# Side-chain swaps in a minibinder for a Clostridiaceae cation-binding protein

The target was a cation-binding protein from Clostridiaceae, possibly just one domain of it. The site was a largely helical surface bearing several lysines.

Target sequence: MSNIDNLVRQHVEIKNNINTLKNIISNKNLEDNSFEIAKLINTLAGKLKVHLSSEDKHLYPRLLQDDNDKIRKTAEVYNDEMKDVYSTFTDFKMKYNTKNKINDNIISFREDTRKILNILENRIKKEDLNLFPLLK

Starting binder, 86 residues: MSLKEKMKKAVKELIKKYYEDADDVFFSLDIFKNEEEGNSFLKLVALLYFNDDDNKEVDIEFDFYNDDDDDEVIDELLEELEKKLQ

Folding the sequences together gives this model.
Amino acid sequence: MSNIDNLVRQHVEIKNNINTLKNIISNKNLEDNSFEIAKLINTLAGKLKVHLSSEDKHLYPRLLQDDNDKIRKTAEVYNDEMKDVYSTFTDFKMKYNTKNKINDNIISFREDTRKILNILENRIKKEDLNLFPLLK
Amino acid sequence: MSLKEKMKKAVKELIKKYYEDADDVFFSLDIFKNEEEGNSFLKLVALLYFNDDDNKEVDIEFDFYNDDDDDEVIDELLEELEKKLQ
């Protein structure tokens, strides 16, 4: 299986986790479900960490040196963007990654979660639509 | 059975040995193979849940040669994991 196919599979897994979280936070009582939600947040963090390590080790170093100017420039932008995205996600994880942390911050939780999940989803979409097709 | 599948099985068994009573265990493991340079990169993130407020994350990564024996690479992974489970 190619490294790009592996990254695409990881994107699907991350998107599925995002959709499950969006559904729960939109449709369920947060206090009754905060343990399950914390589990999903930590699972997402683990999947993201594996995915970003794969990209940082093997994908972006090659793309930043690619002969094609469009690929190289796109990779520069996305690589810089990801630093801010990951920093924002890490702050979110630290605030909400247990049942009690969610319950102690319940007022801000729903909106903070929607914001970070949209940021992650948009970042994945950019790679899927604008970068990965150039590598075929 | 692929190396990745062998590793997943071995990781599950080791975690179960140390944390038989964990409420839930999840992990992500992947291998990036570099055919041109003859090496591979492994990343494991494991998540252990003990109750509503207690969880642990273990993060392991290393490089290995594509020609390395599967059992030796698995043993290195399990040794590193065991250190972190302690």
């Amino acid at each position: 299986m190619s490294n790009i196919d592996n990254l695409v599979r990881q994107h699907v897994e991350i998107k599925n986790n995002i959709n499950t979280l969006k559904n729960i936070i939109s449709n369920k009582n947060l206090e009754d479900n905060s343990f399950e939600i914390a589990k999903l947040i930590n699972t997402l963090a683990g999947k993201l960490k594996v995915h970003l390590s794969s990209e940082d080790k093997h994908l972006y170093p090659r793309l930043l040196q690619d002969d094609n100017d469009k690929i190289r420039k796109t990779a520069e932008v996305y690589n810089d963007e990801m630093k801010d995205v990951y920093s924002t996600f890490t702050d979110f994880k630290m605030k909400y990654n247990t049942k009690n942390k969610i319950n102690d911050n319940i007022i801000s939780f729903r909106e903070d979660t929607r914001k970070i999940l949209n940021i992650l989803e948009n970042r994945i979409k950019k790679e899927d639509l604008n970068l990965f097709p150039l590598l075929k | 059975m692929s190396l990745k599948e062998k590793m997943k099985k071995a990781v599950k068994e080791l975690i179960k040995k140390y944390y038989e009573d964990a409420d839930d265990v999840f992990f992500s493991l992947d291998i990036f193979k570099n055919e041109e340079e003859g090496n591979s990169f492994l990343k494991l993130v494991a998540l252990l849940y003990f109750n509503d407020d207690d969880n642990k994350e273990v993060d392991i990564e290393f490089d290995f040669y594509n020609d390395d024996d599967d059992d030796e690479v698995i043993d290195e992974l399990l040794e590193e994991l065991e250190k972190k489970l302690q």

Every structure and outcome here came from computation, and no binding was measured. Each mutant was made from the best design so far and compared with it.

## The second and third strands and their connecting loop

The first mutant had aspartate in place of binder Tyr49, lysine in place of Glu57 and aspartate in place of Glu61. Tyr49 had touched target Lys39 and Asn42, Glu57 had formed salt bridges with target Lys49 and Lys93, and Glu61 had no stable partner. Predicted affinity was much lower. No reliable binding arrangement emerged. Losing the ring and putting a positive charge beside lysines were both plausible causes.

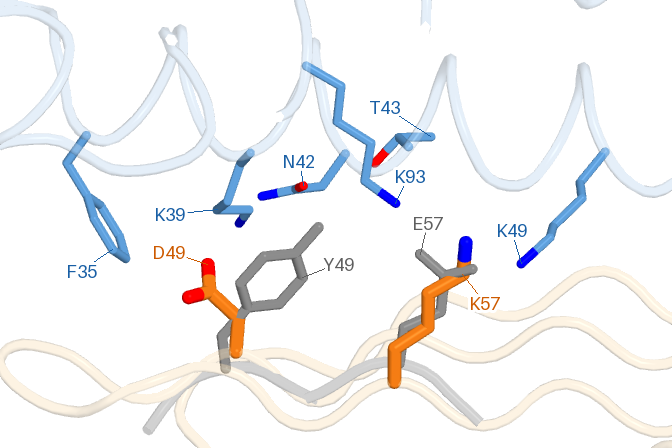
Asp49 and Lys57, overlaid on the earlier pose near target Lys39, Asn42, Lys49 and Lys93, with old side chains gray, new ones orange and target residues blue. These views use one predicted model apiece and draw its polar contacts as dashes; the text counts only contacts that most of the models share.

Next came isoleucine in place of binder Lys43, which lay against target Val50 and Ser53, and asparagine in place of Asp53, which hydrogen-bonded to target Asn100. The pair was predicted to be highly beneficial and became the best design so far. Ile43 kept the valine contact, and Asn53 added a bond to the backbone of Asn100. Either removing a charge beside valine or gaining that bond could have helped.

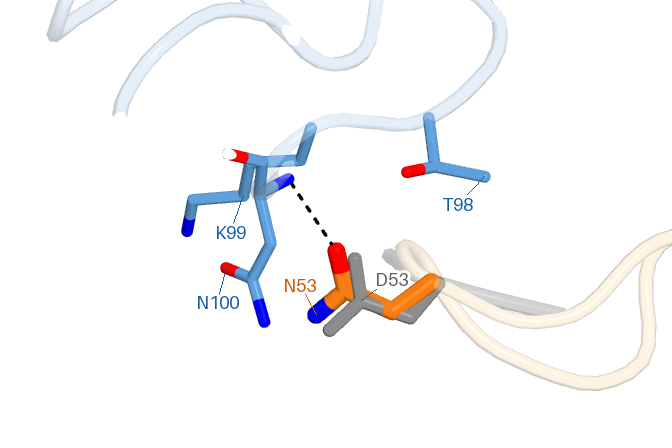
Asparagine in place of binder Asp53, with target Thr98, Lys99 and Asn100.

Another mutant combined asparagine in place of binder Lys12, histidine in place of Phe41 and glutamate in place of Asp63. Lys12 had no regular target contact, Phe41 rested on target Ser53, Lys57 and His58, and Asp63 paired with that lysine. The mutant underperformed in silico. His41 hydrogen-bonded to target Lys57 but left Ser53, and Glu63 lost the salt bridge, although binder Glu61 picked one up. No single swap could be blamed.

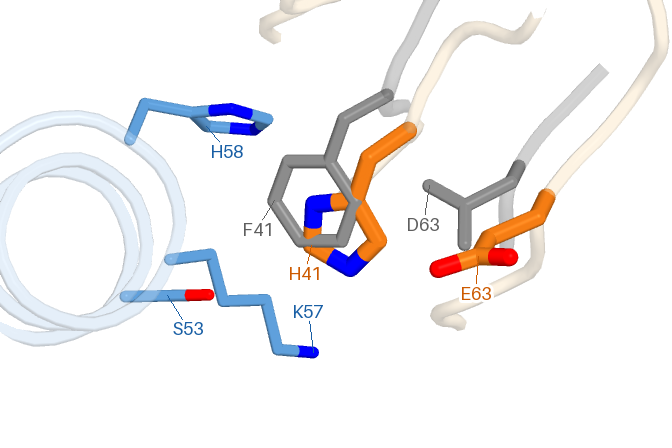
His41 and Glu63 of the binder, with target Ser53, Lys57 and His58.

Glutamine was then put in place of binder Val45, which sat against target Lys49 and Val50. This swap was predicted to be severely damaging. Gln45 touched target Gly46 and Val50 but no longer Lys49. A polar amide probably suited this nonpolar patch poorly.

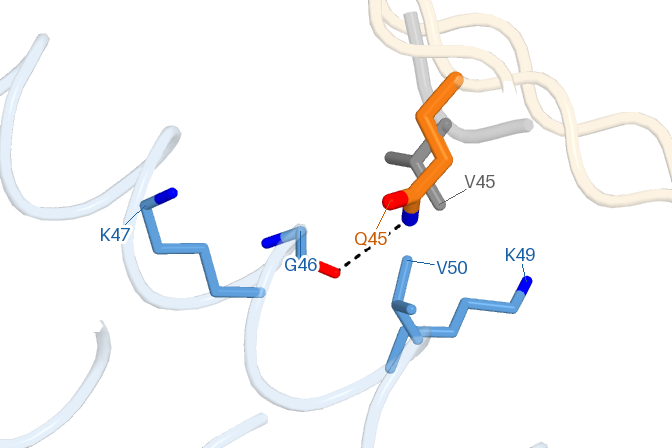
Glutamine in place of binder Val45, with target Gly46, Lys49 and Val50.

Isoleucine in place of that same Val45 came together with valine in place of binder Tyr49, whose ring now lay on target Phe35 and Lys39 while it hydrogen-bonded to Asn42. The calculation strongly disfavored the pair. The binder shifted, and although Ile45 kept the old contacts, Val49 only grazed target Asn42. The missing tyrosine seemed the likelier cause.

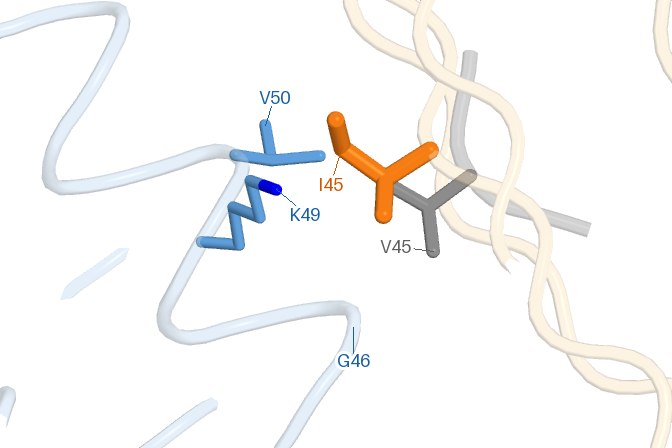
Isoleucine in place of binder Val45, with target Gly46, Lys49 and Val50.

## The first strand and its neighbors across the sheet

Histidine went in place of binder Phe32, which contacted target Asn3, Asn6, Ser54 and His58. The swap was predicted to be neutral and was not kept. His32 left both asparagines but hydrogen-bonded to Ser54, while binder Asp30 gained bonds to target Asn6 and Gln10. These polar contacts may have offset the lost packing.

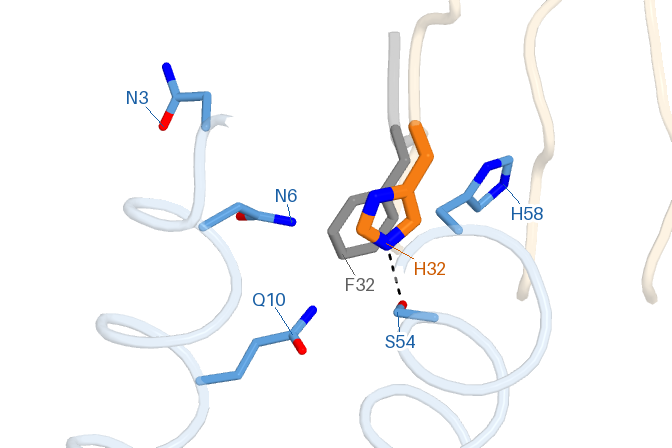
Histidine in place of binder Phe32, with target Asn3, Asn6, Ser54 and His58.

The next mutant had isoleucine in place of binder Ser28, which only brushed target Val50. Predicted affinity was much higher, making this the best design so far. Ile28 settled against target Gly46, Lys47 and Val50. Glycine leaves room on a helix surface, and the larger hydrophobic side chain probably filled space that serine could not.

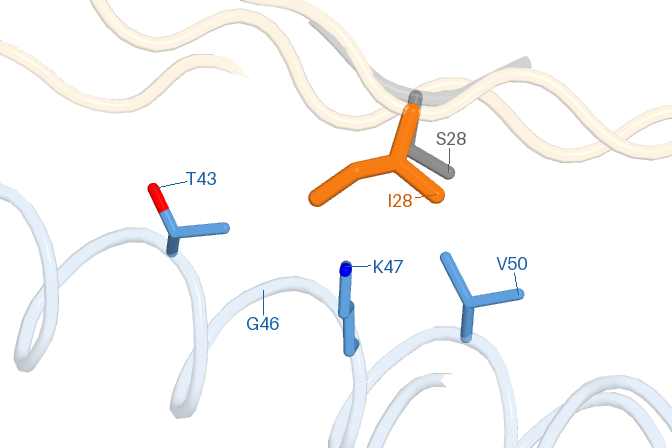
Isoleucine in place of binder Ser28, with target Gly46, Lys47 and Val50.

Arginine was tried in place of binder Tyr49, still engaged with target Phe35, Lys39 and Asn42. It was predicted to be strongly deleterious. Arg49 found no lasting partner. Length alone apparently could not replace the ring, and a positive charge near target Lys39 may have added to the cost.

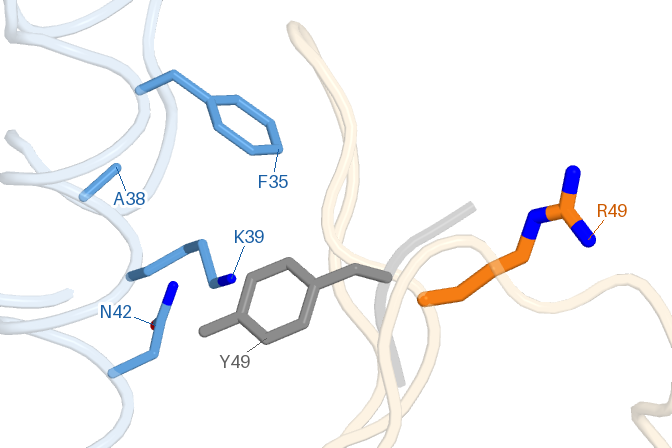
Arginine in place of binder Tyr49, with target Phe35, Lys39 and Asn42.

Three binder swaps followed: alanine in place of Ile43, glutamate in place of Asp52 and glutamine in place of Glu57. Ile43 had touched target Val50, Asp52 had engaged target Phe35 and Lys99, and Glu57 had paired with target Lys93. The mutant outperformed in silico and became the best design so far. Ala43 and Glu52 retained those contacts, including a salt bridge and backbone bond to Lys99, and Gln57 hydrogen-bonded to Lys93. Binder Asn53 and Asn55 gained bonds to target Lys99 and Asn97, respectively, suggesting a better-seated loop, though no swap was isolated.

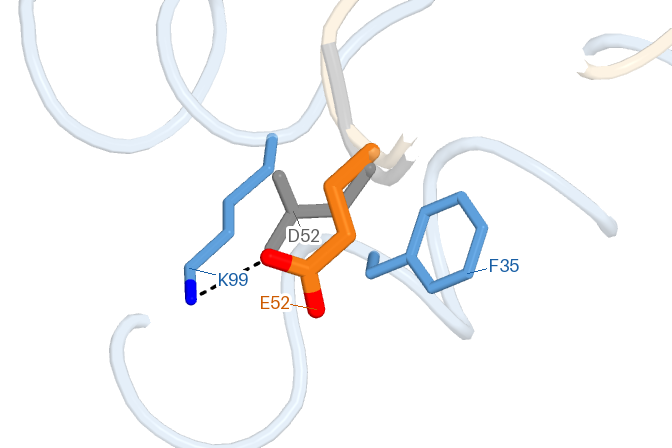
Glutamate in place of binder Asp52, with target Phe35 and Lys99.

The following mutant had glutamate in place of binder Asp30, leucine in place of Lys33 and asparagine in place of Phe41. Asp30 had contacted target Arg9, Gln10 and Val50, Lys33 had skimmed target Asn3, and Phe41 had covered target Ser53, Lys57 and His58. The calculation disfavored the combination. Glu30 kept the Arg9 salt bridge but lost Gln10 and approached the like charge of target Glu13. Leu33 and Asn41 made only faint contact. Repulsion and reduced packing may both have contributed.

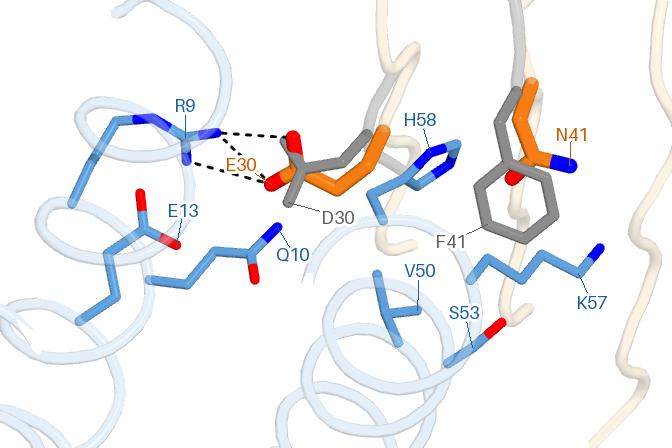
Glu30 and Asn41 of the binder, with target Arg9, Gln10, Glu13, Lys57 and His58.

Glutamine in place of binder Lys33 altered only that glancing contact with target Asn3. Predicted affinity was essentially unchanged, and the swap was not kept. Gln33 touched just as lightly, suggesting a peripheral position.

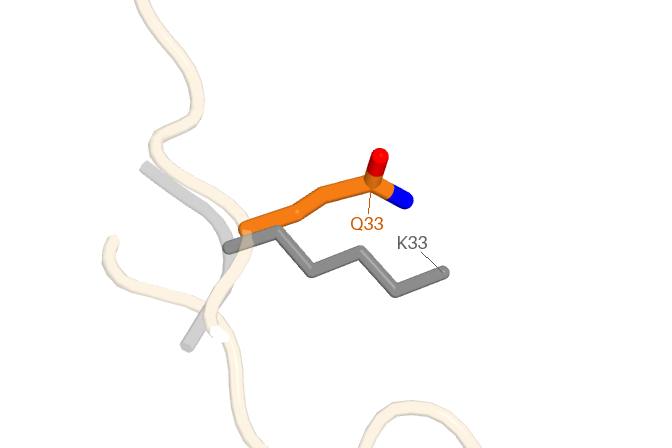
Glutamine in place of binder Lys33, with no target residue near enough to draw.

## Across the sheet and out to its edges

One mutant combined methionine in place of binder Phe41, isoleucine in place of Val45 and glutamine in place of Glu61. Phe41 had lain on target Ser53, Lys57 and His58, Val45 on target Gly46, Lys49 and Val50, and Glu61 had bonded to target Lys49 and Ser53. The set was predicted to be tolerated but was not carried forward. Met41 moved to target Ser54, Ile45 preserved the packing, and Gln61 kept only the Ser53 bond. This strengthened the suspicion that losing Tyr49 had driven the earlier result with Ile45.

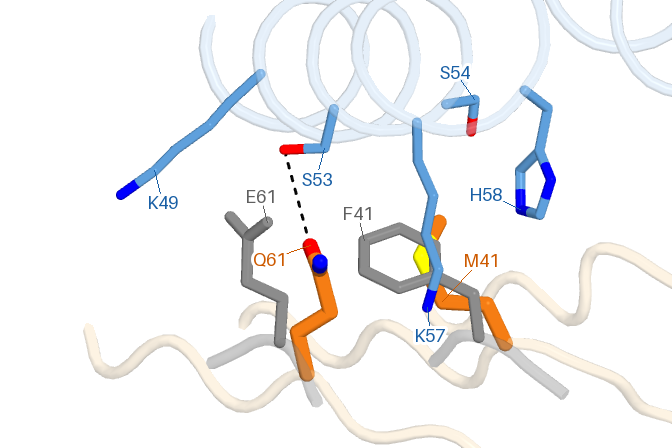
Met41 and Gln61 of the binder, with target Lys49, Ser53, Ser54, Lys57 and His58.

Isoleucine in place of binder Val25, which had no consistent target contact, accompanied tyrosine in place of Asn55, which bonded to the side chain and backbone of target Asn97. Predicted affinity was lower. Ile25 stayed out of contact, while Tyr55 lay against target Asn42 and Asn97 but lost the backbone bond. Binder Ile28 and Val45 both left target Val50, so the swaps may have disturbed the central packing.

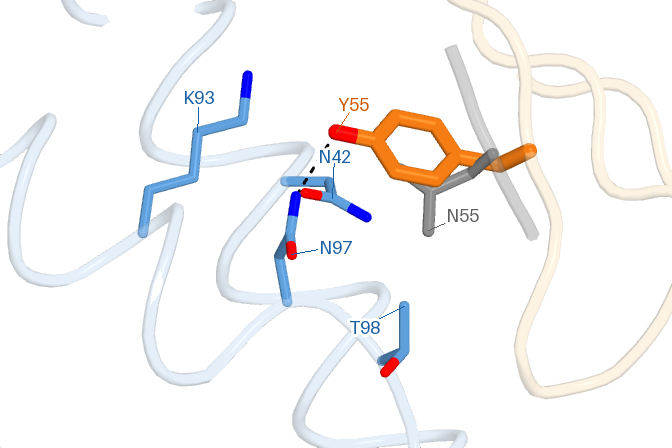
Tyrosine in place of binder Asn55, with target Asn42, Lys93 and Asn97.

Isoleucine was also tested in place of binder Phe26, which by then had no persistent target contact. The calculation had no clear preference, and phenylalanine stayed. Ile26 likewise found no partner, which probably explained the indifference.

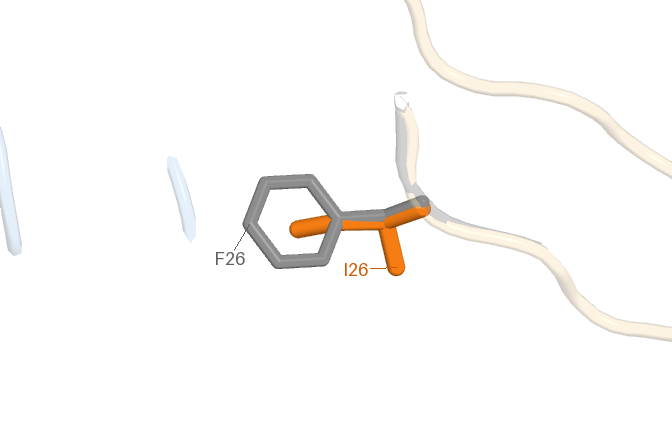
Isoleucine in place of binder Phe26, with no target residue within drawing range.

Aspartate in place of binder Tyr49 was then tried alone, removing the ring from target Phe35, Lys39 and Asn42. The mutant underperformed badly in silico. Asp49 made no stable contact despite the nearby lysine, and binder Ile28 and Val45 lost target Val50. With both charges disfavored here, the tyrosine's shape and hydrogen bond seemed to be what mattered.

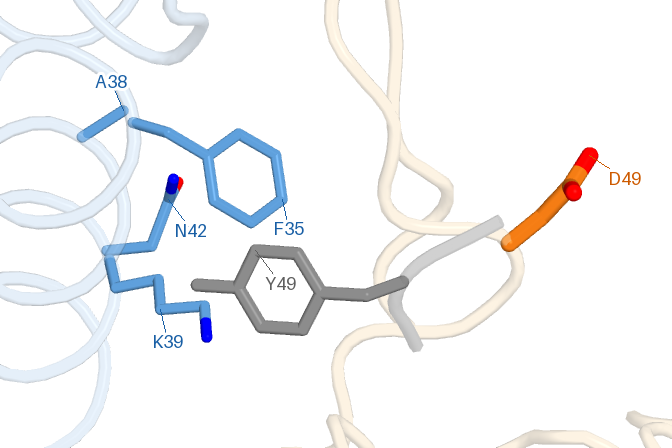
Aspartate in place of binder Tyr49, with target Phe35, Lys39 and Asn42.

Serine in place of binder Phe41 was combined with lysine in place of Ala43 and proline in place of Asp59. Phe41 had touched target Ser53, Lys57 and His58, Ala43 target Val50, and Asp59 target Lys49. The trio was predicted to be neutral and was not adopted. Ser41 retained only Lys57, and Pro59 stayed against Lys49. Binder Lys43 stretched across target Val50, Ser53 and Ser54 to hydrogen-bond with His58, perhaps compensating for the missing ring.

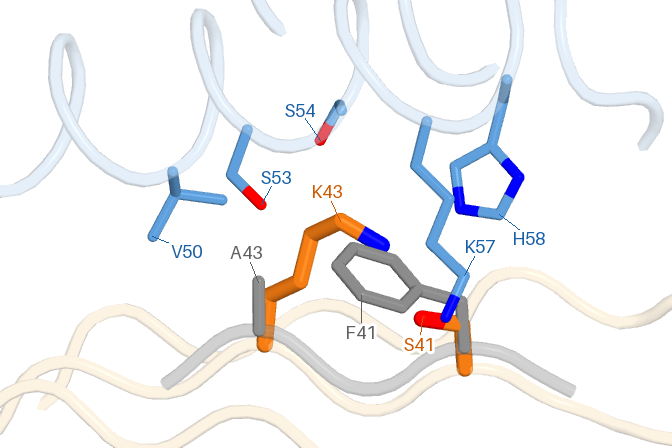
Lys43 and Ser41 of the binder, with target Val50, Ser53, Ser54, Lys57 and His58.

## The whole interface

The best design overall carried Ile28, Ala43, Glu52, Asn53 and Gln57. Its predicted affinity was much higher than that of the starting binder, and its interface was modelled with confidence.

Final sequence: MSLKEKMKKAVKELIKKYYEDADDVFFILDIFKNEEEGNSFLALVALLYFNENDNKQVDIEFDFYNDDDDDEVIDELLEELEKKLQ

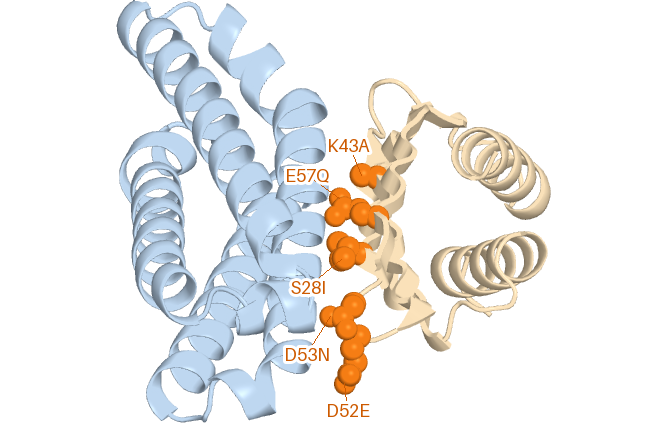
The final complex, with the target pale blue, the binder pale orange and side chains that differ from the start as orange spheres.

The predictions favored two anchors. One was binder Tyr49 against target Phe35, Lys39 and Asn42, where every replacement tried came with a large predicted loss. The other was hydrophobic packing around target Gly46 and Val50, supplied by isoleucine at binder position 28 and valine or isoleucine at 45.

Around these, the favored design used binder Glu52, Asn53, Asn55 and Gln57 to make polar contacts along target Lys93 to Asn100, and Asp30 to meet target Arg9 and Gln10, though none was tested alone. Binder positions 26, 32 and 33 tolerated the single swaps tried, and 41 and 43 could vary in some combinations.

The clearest things to avoid were a small or charged residue at binder position 49 and a polar amide at 45. More tentatively, the predictions argued against a longer acid at 30, near target Glu13, and a bulky ring at 55.